The target is a SnoaL-like domain-containing protein from Nocardioides.

Target sequence: MAETVQLLTTYAESIATRDWTRLRAVLADTTVVTLLHTGEQYDADGFVAFNRDYDGGWVFTADEVVDGGERGVLRAHVELEGETFHVATFASLDATSDRLTDLVEVWTEAVSPHPARG

Starting minibinder sequence: VSEGETLEDVIAAYIEFDRSLDGTPHVYAMLRNAAAPVLARAVRDGYTEDELREEFARVYEERYGPDPGVTPEDKERAEERLRRIYRKVKEELQ

Modelled complex:
Amino acid sequence: MAETVQLLTTYAESIATRDWTRLRAVLADTTVVTLLHTGEQYDADGFVAFNRDYDGGWVFTADEVVDGGERGVLRAHVELEGETFHVATFASLDATSDRLTDLVEVWTEAVSPHPARG
Amino acid sequence: VSEGETLEDVIAAYIEFDRSLDGTPHVYAMLRNAAAPVLARAVRDGYTEDELREEFARVYEERYGPDPGVTPEDKERAEERLRRIYRKVKEELQ
């Protein structure tokens, strides 16, 4: 029986190593991935393609995996050409397939604090 | 580039990326990949970094004008992103 934390660890390693077959294998066939900040949605094949086809040489680093039981969170960041991007990826275990389902991602780029707060 | 993006289009795309809330590395990578051949042509045509900064300022003023919601730091950040790609492309051509 797979745990959500273990699946999210494999998910992160797959992206970091560009192992798209392995990434596809941890996603349930019926999963939907939502990019919360834009509202974009992908099915499993579409999300793999999104990562594969827009690979500009960024470096993906998993920072932590939070164990919430049925639902977990991967926190990660990406480096590309002097830019840093952060993501939190929420995912649930689909017990039928032992794969991740119901993924929600929140992305932001790292920016300096607005000078008005400073 | 005969039918592709122009230098002005690349500049505009970087300005729009900085002004949007889409903070994914995927969109940034897409912009960089589209920009690289346009910037390579500009470098081969003798465009300097100072000329790029001048063209950036012109495009910004023409397309976006005064925008009271944009700080000088926002504008400078967008320009610096484009200048980093220009420098990388120039280095790779040498």

All structures and effects described here come from a structural model, so they are plausible predictions that no experiment has checked.

Problem: What do Asp9Glu, His26Gln and Asp45Leu do to the starting binder?

Solution: Predicted binding is much stronger, and this variant becomes the parent sequence. In the binder's second helix, His26 lay against target Phe50, Asn51, Tyr54 and Trp107 and hydrogen-bonded to Asn51; Gln26 keeps only Phe50 and Tyr54. Binder Tyr28 gains a hydrogen bond to target Glu81, and binder Arg32 a salt bridge to target Asp55. Flexible glutamine may let the helix settle better, but Glu9 and Leu45, which make no lasting target contact, could also contribute.

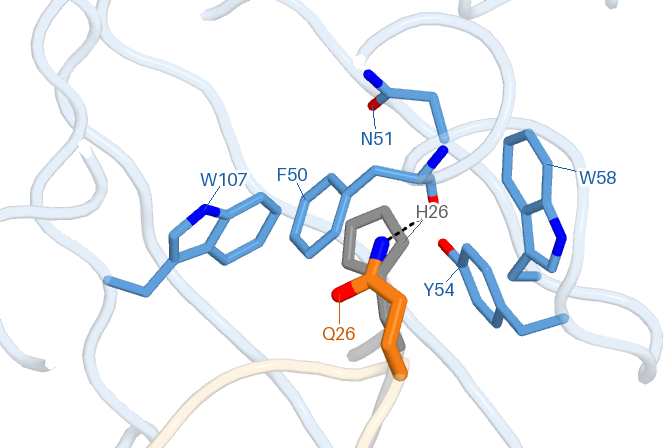
His26Gln near target Phe50, Asn51, Tyr54 and Trp107, with the old side chain gray, the new one orange and the target's residues blue. These views use one predicted model apiece and draw its polar contacts as dashes; a bond that most other predictions lack is treated as absent in the text.

Problem: How does the parent sequence respond to Asp22Glu, Tyr28Lys and Glu73Gln?

Solution: Predicted affinity is far lower, with no reliable placement of the binder. Loop residue Asp22 touched target His37 and Thr38, Tyr28 covered target Leu80, Glu81, Glu83 and Phe85, and Glu73 met target Pro115. Lysine may complement the acids but lacks a ring for the hydrophobic pair, while the longer Glu22 could approach the like charge of target Glu40.

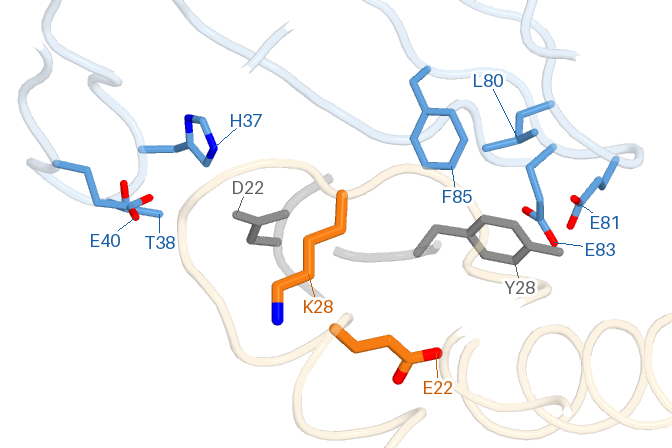
Tyr28Lys and Asp22Glu, with target His37, Glu40, Leu80 and Phe85.

Problem: What follows from Tyr14Phe in the first helix and Arg41Gln in the second?

Solution: The variant is predicted to bind much worse. Neither position touches the target consistently, before or after, so direct contacts do not explain this. The effect may be indirect: binder Tyr28 loses its hydrogen bond to target Glu81, and binder Asp18 comes near the like-charged target Glu109.

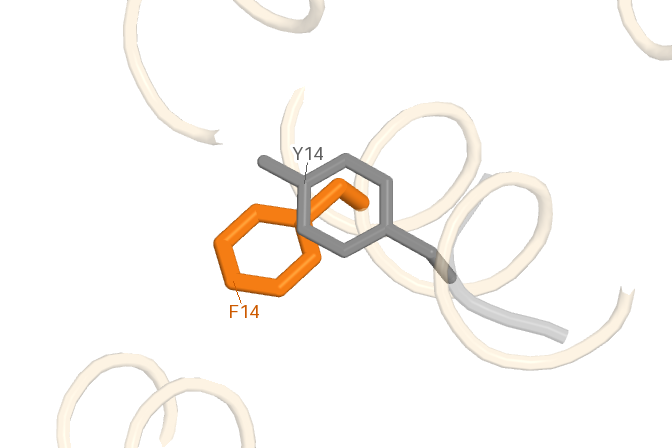
Tyr14Phe, with no target residue close enough to draw.

Problem: What happens with Pro25Phe, Gln26Ser and Arg77Met?

Solution: Together they are predicted to weaken binding sharply, leaving the complex poorly defined. Pro25 nestled among target Tyr54, Val78, Phe85 and Trp107, where phenylalanine may be too bulky. Serine has less reach than Gln26 had toward target Phe50 and Tyr54, and methionine removes the charge of Arg77, which lay against target Val111.

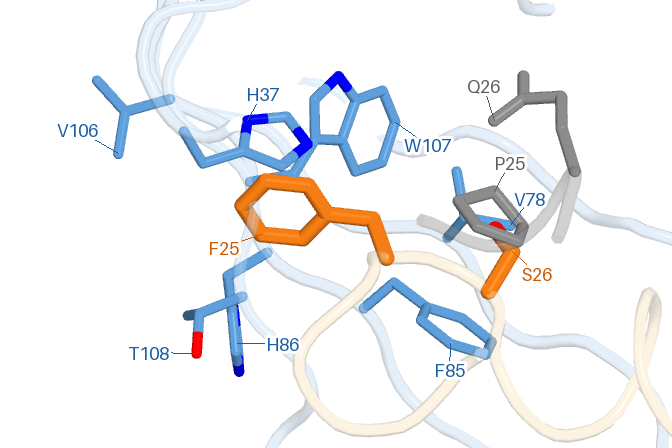
Pro25Phe and Gln26Ser, with target Val78, Phe85 and Trp107.

Problem: How does a variant with Tyr28His, Asn33His and Arg77Tyr compare?

Solution: Predicted binding is far weaker, and no dependable arrangement emerges. Histidine offers less hydrophobic surface than Tyr28 did to target Leu80 and Phe85. Binder Asn33 hydrogen-bonded to target Asp55, a geometry histidine may not reproduce, and Tyr77 puts a stiff ring where a flexible chain met target Val111.

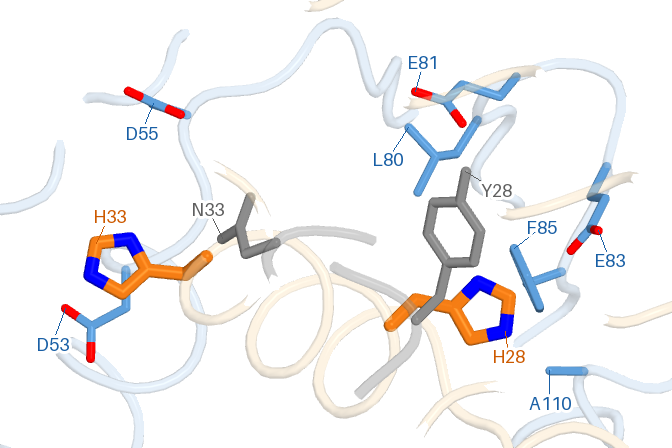
Tyr28His and Asn33His, with target Asp55, Leu80, Glu81 and Phe85.

Problem: What is the effect of Gly23Ala in the loop, with Glu73Arg and Arg81Gln in the fourth helix?

Solution: Predicted affinity is much lower, and the binder's position becomes uncertain. Gly23 only grazed target Phe85, Trp107, Thr108 and Glu109, yet there may be little room for a side chain. Binder Arg81 formed salt bridges with target Glu83 and Glu109, which neutral glutamine cannot make. The role of the charge reversal near target Pro115 is unclear.

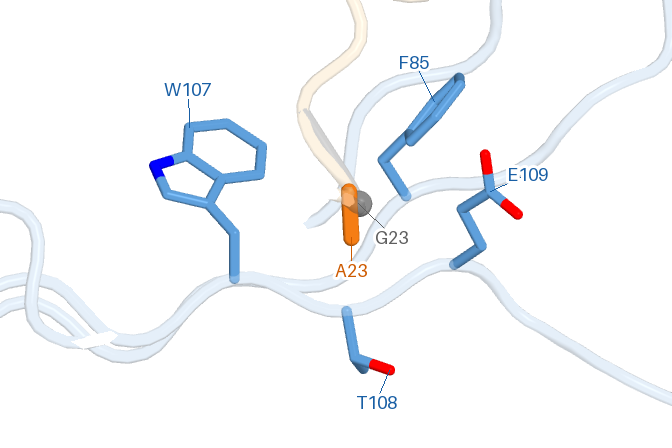
Gly23Ala beside target Phe85, Trp107, Thr108 and Glu109.

Problem: Where do Asp22Ser and Gln26Met lead?

Solution: This variant is predicted to bind far worse and has no well-defined docking. Serine removes a negative charge near target Glu40, but Asp22 may help shape the loop, whose backbone hydrogen-bonds to target His37. Methionine might seem suited to target Phe50 and Tyr54, though it lacks glutamine's polar amide. Either substitution could be responsible.

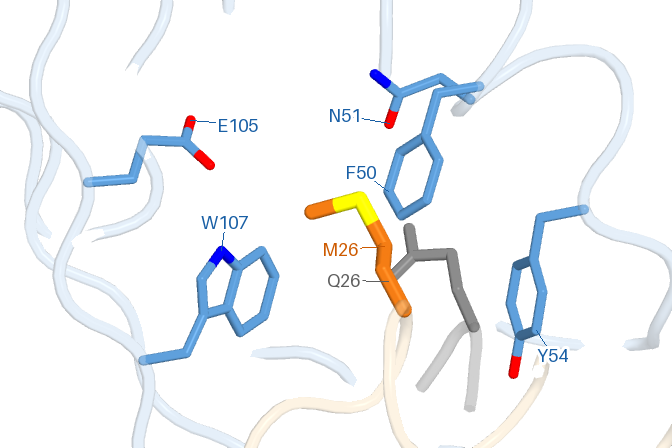
Gln26Met near target Phe50, Asn51, Tyr54 and Trp107.

Problem: What do Gly23Gln, Pro25Glu and Arg81Pro bring?

Solution: Predicted binding is much weaker, with no trustworthy model of the complex. Gln23 adds bulk to the loop, and Glu25 brings a charge to the hydrophobic patch around target Val78 and Phe85. Pro81 cannot form arginine's salt bridges to target Glu83 and Glu109, and may distort the fourth helix.

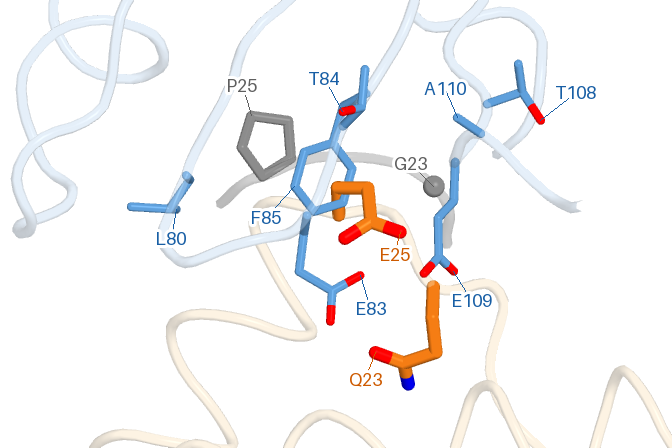
Pro25Glu and Gly23Gln, with target Leu80, Phe85 and Glu109.

Problem: How do Tyr28Phe, Glu73Ile and Arg77Glu change the picture?

Solution: They are predicted to weaken binding greatly. Phe28 still contacts target Leu80, Glu83 and Phe85, but without the hydroxyl its bond to target Glu81 is gone. Ile73 touches target His114 as well as Pro115. Glu77 still meets target Val111, yet adds negative charge near an acidic surface, and binder Arg32 loses its salt bridge to target Asp55. The retained packing seemingly cannot offset these polar changes.

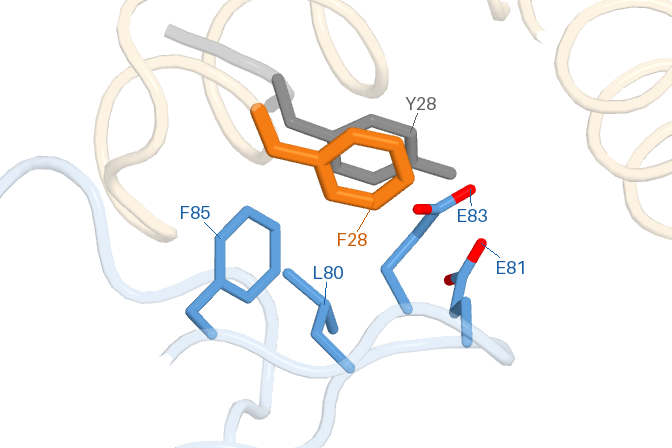
Tyr28Phe against target Leu80, Glu81, Glu83 and Phe85.

Problem: What about Arg77Ala and Arg81Phe, both in the fourth helix?

Solution: Predicted affinity is far lower, and the binder cannot be placed with confidence. Alanine may be too short to reach target Val111, and phenylalanine cannot pair with the charges of target Glu83 and Glu109. This suggests that the helix needs positive charge here, though the two arginines' shares are unresolved.

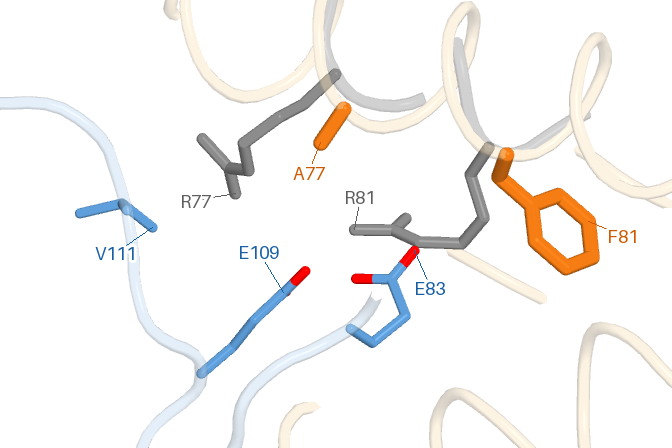
Arg81Phe and Arg77Ala, with target Glu83, Glu109 and Val111.

Problem: How does the binder fare with Gly23Trp and Asn33Thr?

Solution: It is predicted to bind much worse, with an unresolved binding mode. Tryptophan probably crowds the space where glycine skimmed target Phe85 and Thr108. Threonine, shorter and less suited to a helix, may miss the hydrogen bond Asn33 made to target Asp55.

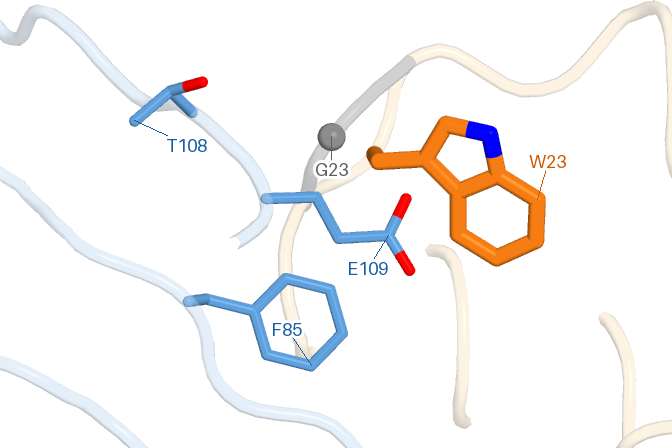
Gly23Trp beside target Phe85, Thr108 and Glu109.

Problem: What comes of Ser2Pro at the amino terminus and Glu73Ala in the fourth helix?

Solution: Predicted affinity is higher, and this variant becomes the parent sequence. Position 2 has no persistent target contact either way, and Ala73 gives up the contact Glu73 made with target Pro115. Contacts therefore do not account for the gain. Alanine favors helices and removes a negative charge facing an acidic target, but the proline may matter too.

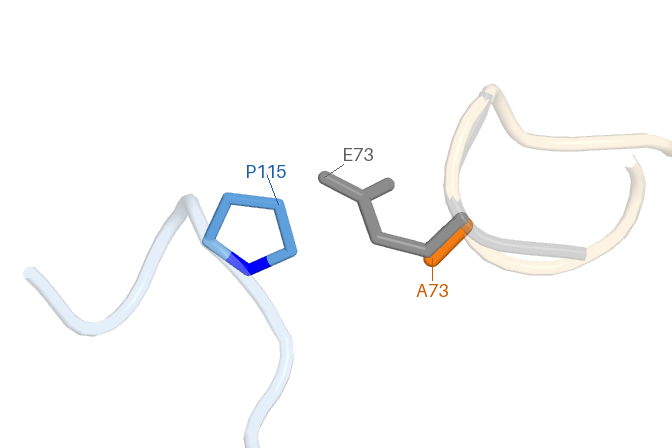
Glu73Ala near target Pro115.

Problem: What do Gln26Asn and Arg84Phe do to this parent sequence?

Solution: Predicted binding is far weaker, and no convincing complex forms in the model. In the parent sequence, Gln26 hydrogen-bonds to the backbone of target Phe50, which the shorter asparagine may not reach. Binder Arg84 rests on target Gly82 and forms a salt bridge with target Glu83, a pairing unavailable to phenylalanine.

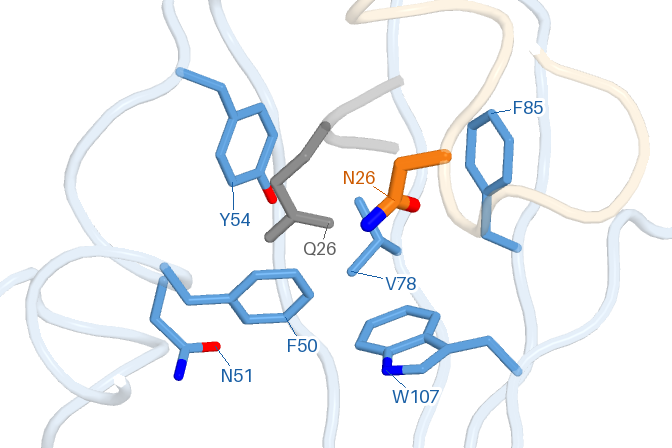
Gln26Asn near target Phe50, Asn51 and Tyr54.

Problem: What happens when Gly23Gln is paired with Ala29His?

Solution: The pair is predicted to weaken binding severely, leaving the binder's orientation in doubt. Ala29, in the second helix, sits against target Tyr54, where a histidine ring may not fit. Glutamine again adds bulk beside target Phe85 and Trp107, so crowding at either site is plausible.

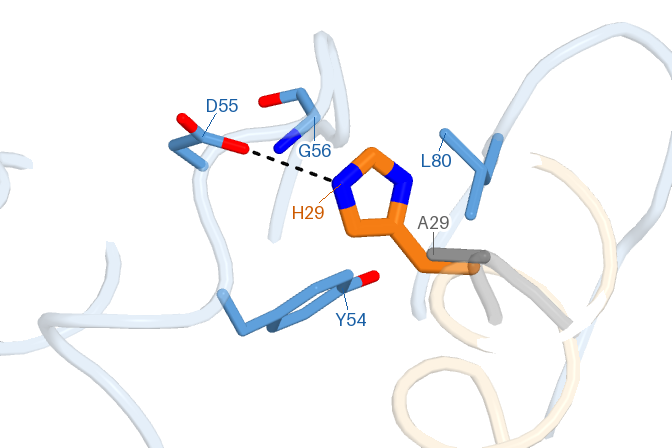
Ala29His near target Tyr54, Asp55 and Leu80.

Problem: What is the result of Thr24Asp and Gln26His?

Solution: Predicted affinity is much lower, with no credible docking. Loop residue Thr24 leaned on target Trp107, a poor partner for charged aspartate. His26 undoes an earlier substitution and may lose the bond to the backbone of target Phe50. Since the starting binder docked with His26, suspicion falls partly on Asp24.

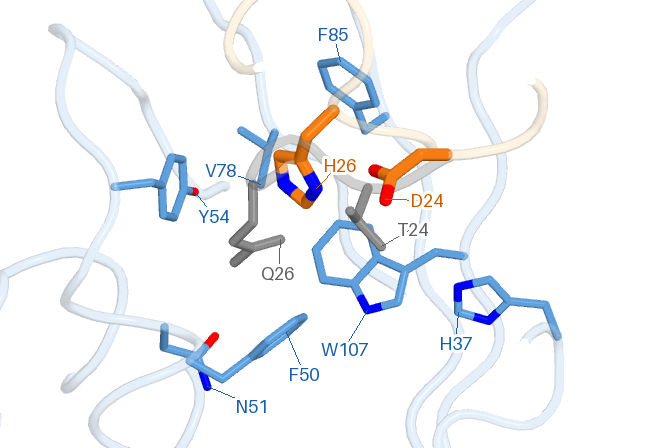
Gln26His and Thr24Asp, with target Phe50, Tyr54 and Trp107.

Problem: How do Pro25Tyr and Arg81Tyr perform?

Solution: The variant is predicted to bind far worse, and its interface is indeterminate. Tyrosine probably overfills proline's niche among target Tyr54, Val78, Phe85 and Trp107. At binder position 81, its hydroxyl cannot replace a positive charge between target Glu83 and Glu109.

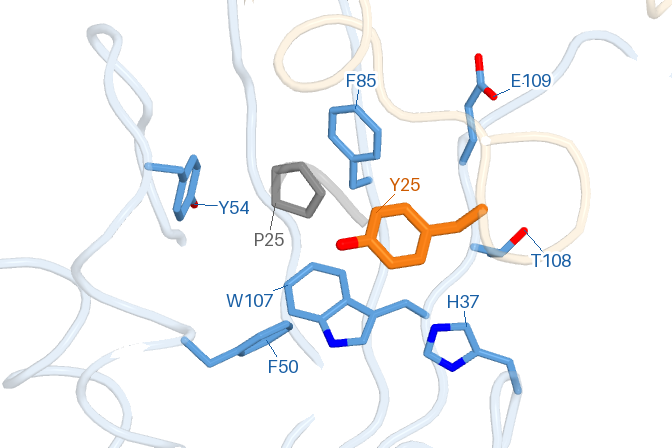
Pro25Tyr among target Tyr54, Phe85 and Trp107.

The best design carries Ser2Pro, Asp9Glu, His26Gln, Asp45Leu and Glu73Ala. It is predicted to bind much better than the starting binder, with a confidently modelled interface.

Final sequence: VPEGETLEEVIAAYIEFDRSLDGTPQVYAMLRNAAAPVLARAVRLGYTEDELREEFARVYEERYGPDPGVTPADKERAEERLRRIYRKVKEELQ

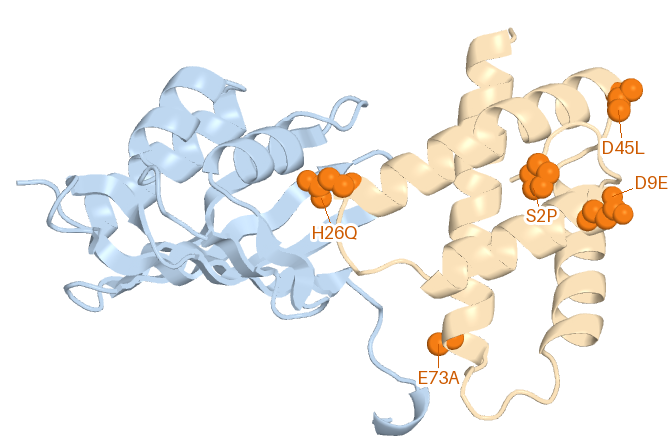
The final complex, with the target pale blue, the binder pale orange and side chains that differ from the start as orange spheres.

Because substitutions always came in groups, preferences at single positions remain inferences. Against the target's hydrophobic patch of Phe50, Tyr54, Val78, Leu80, Phe85 and Trp107, the predictions favor compact binder residues at Thr24, Pro25 and Ala29, with Gly23 beside them. They also favor two side chains that both pack and hydrogen-bond: Gln26 at target Phe50, and Tyr28 spanning target Leu80, Phe85 and Glu81.

Around that patch, the target's acids call for positive charges and hydrogen-bond donors. Binder Arg32 pairs with target Asp55 and Glu81, Asn33 bonds to target Asp55, and Arg77, Arg81 and Arg84 engage target Glu83 and Glu109 between them. Binder Asp22 holds target His37 through its backbone, while position 73 can be small and need not touch the target.

The predictions argue against bulk at binder positions 23, 25 and 29, acids at 24 and 25, removing the ring or hydroxyl of Tyr28, and replacing the arginines that face the target's glutamates.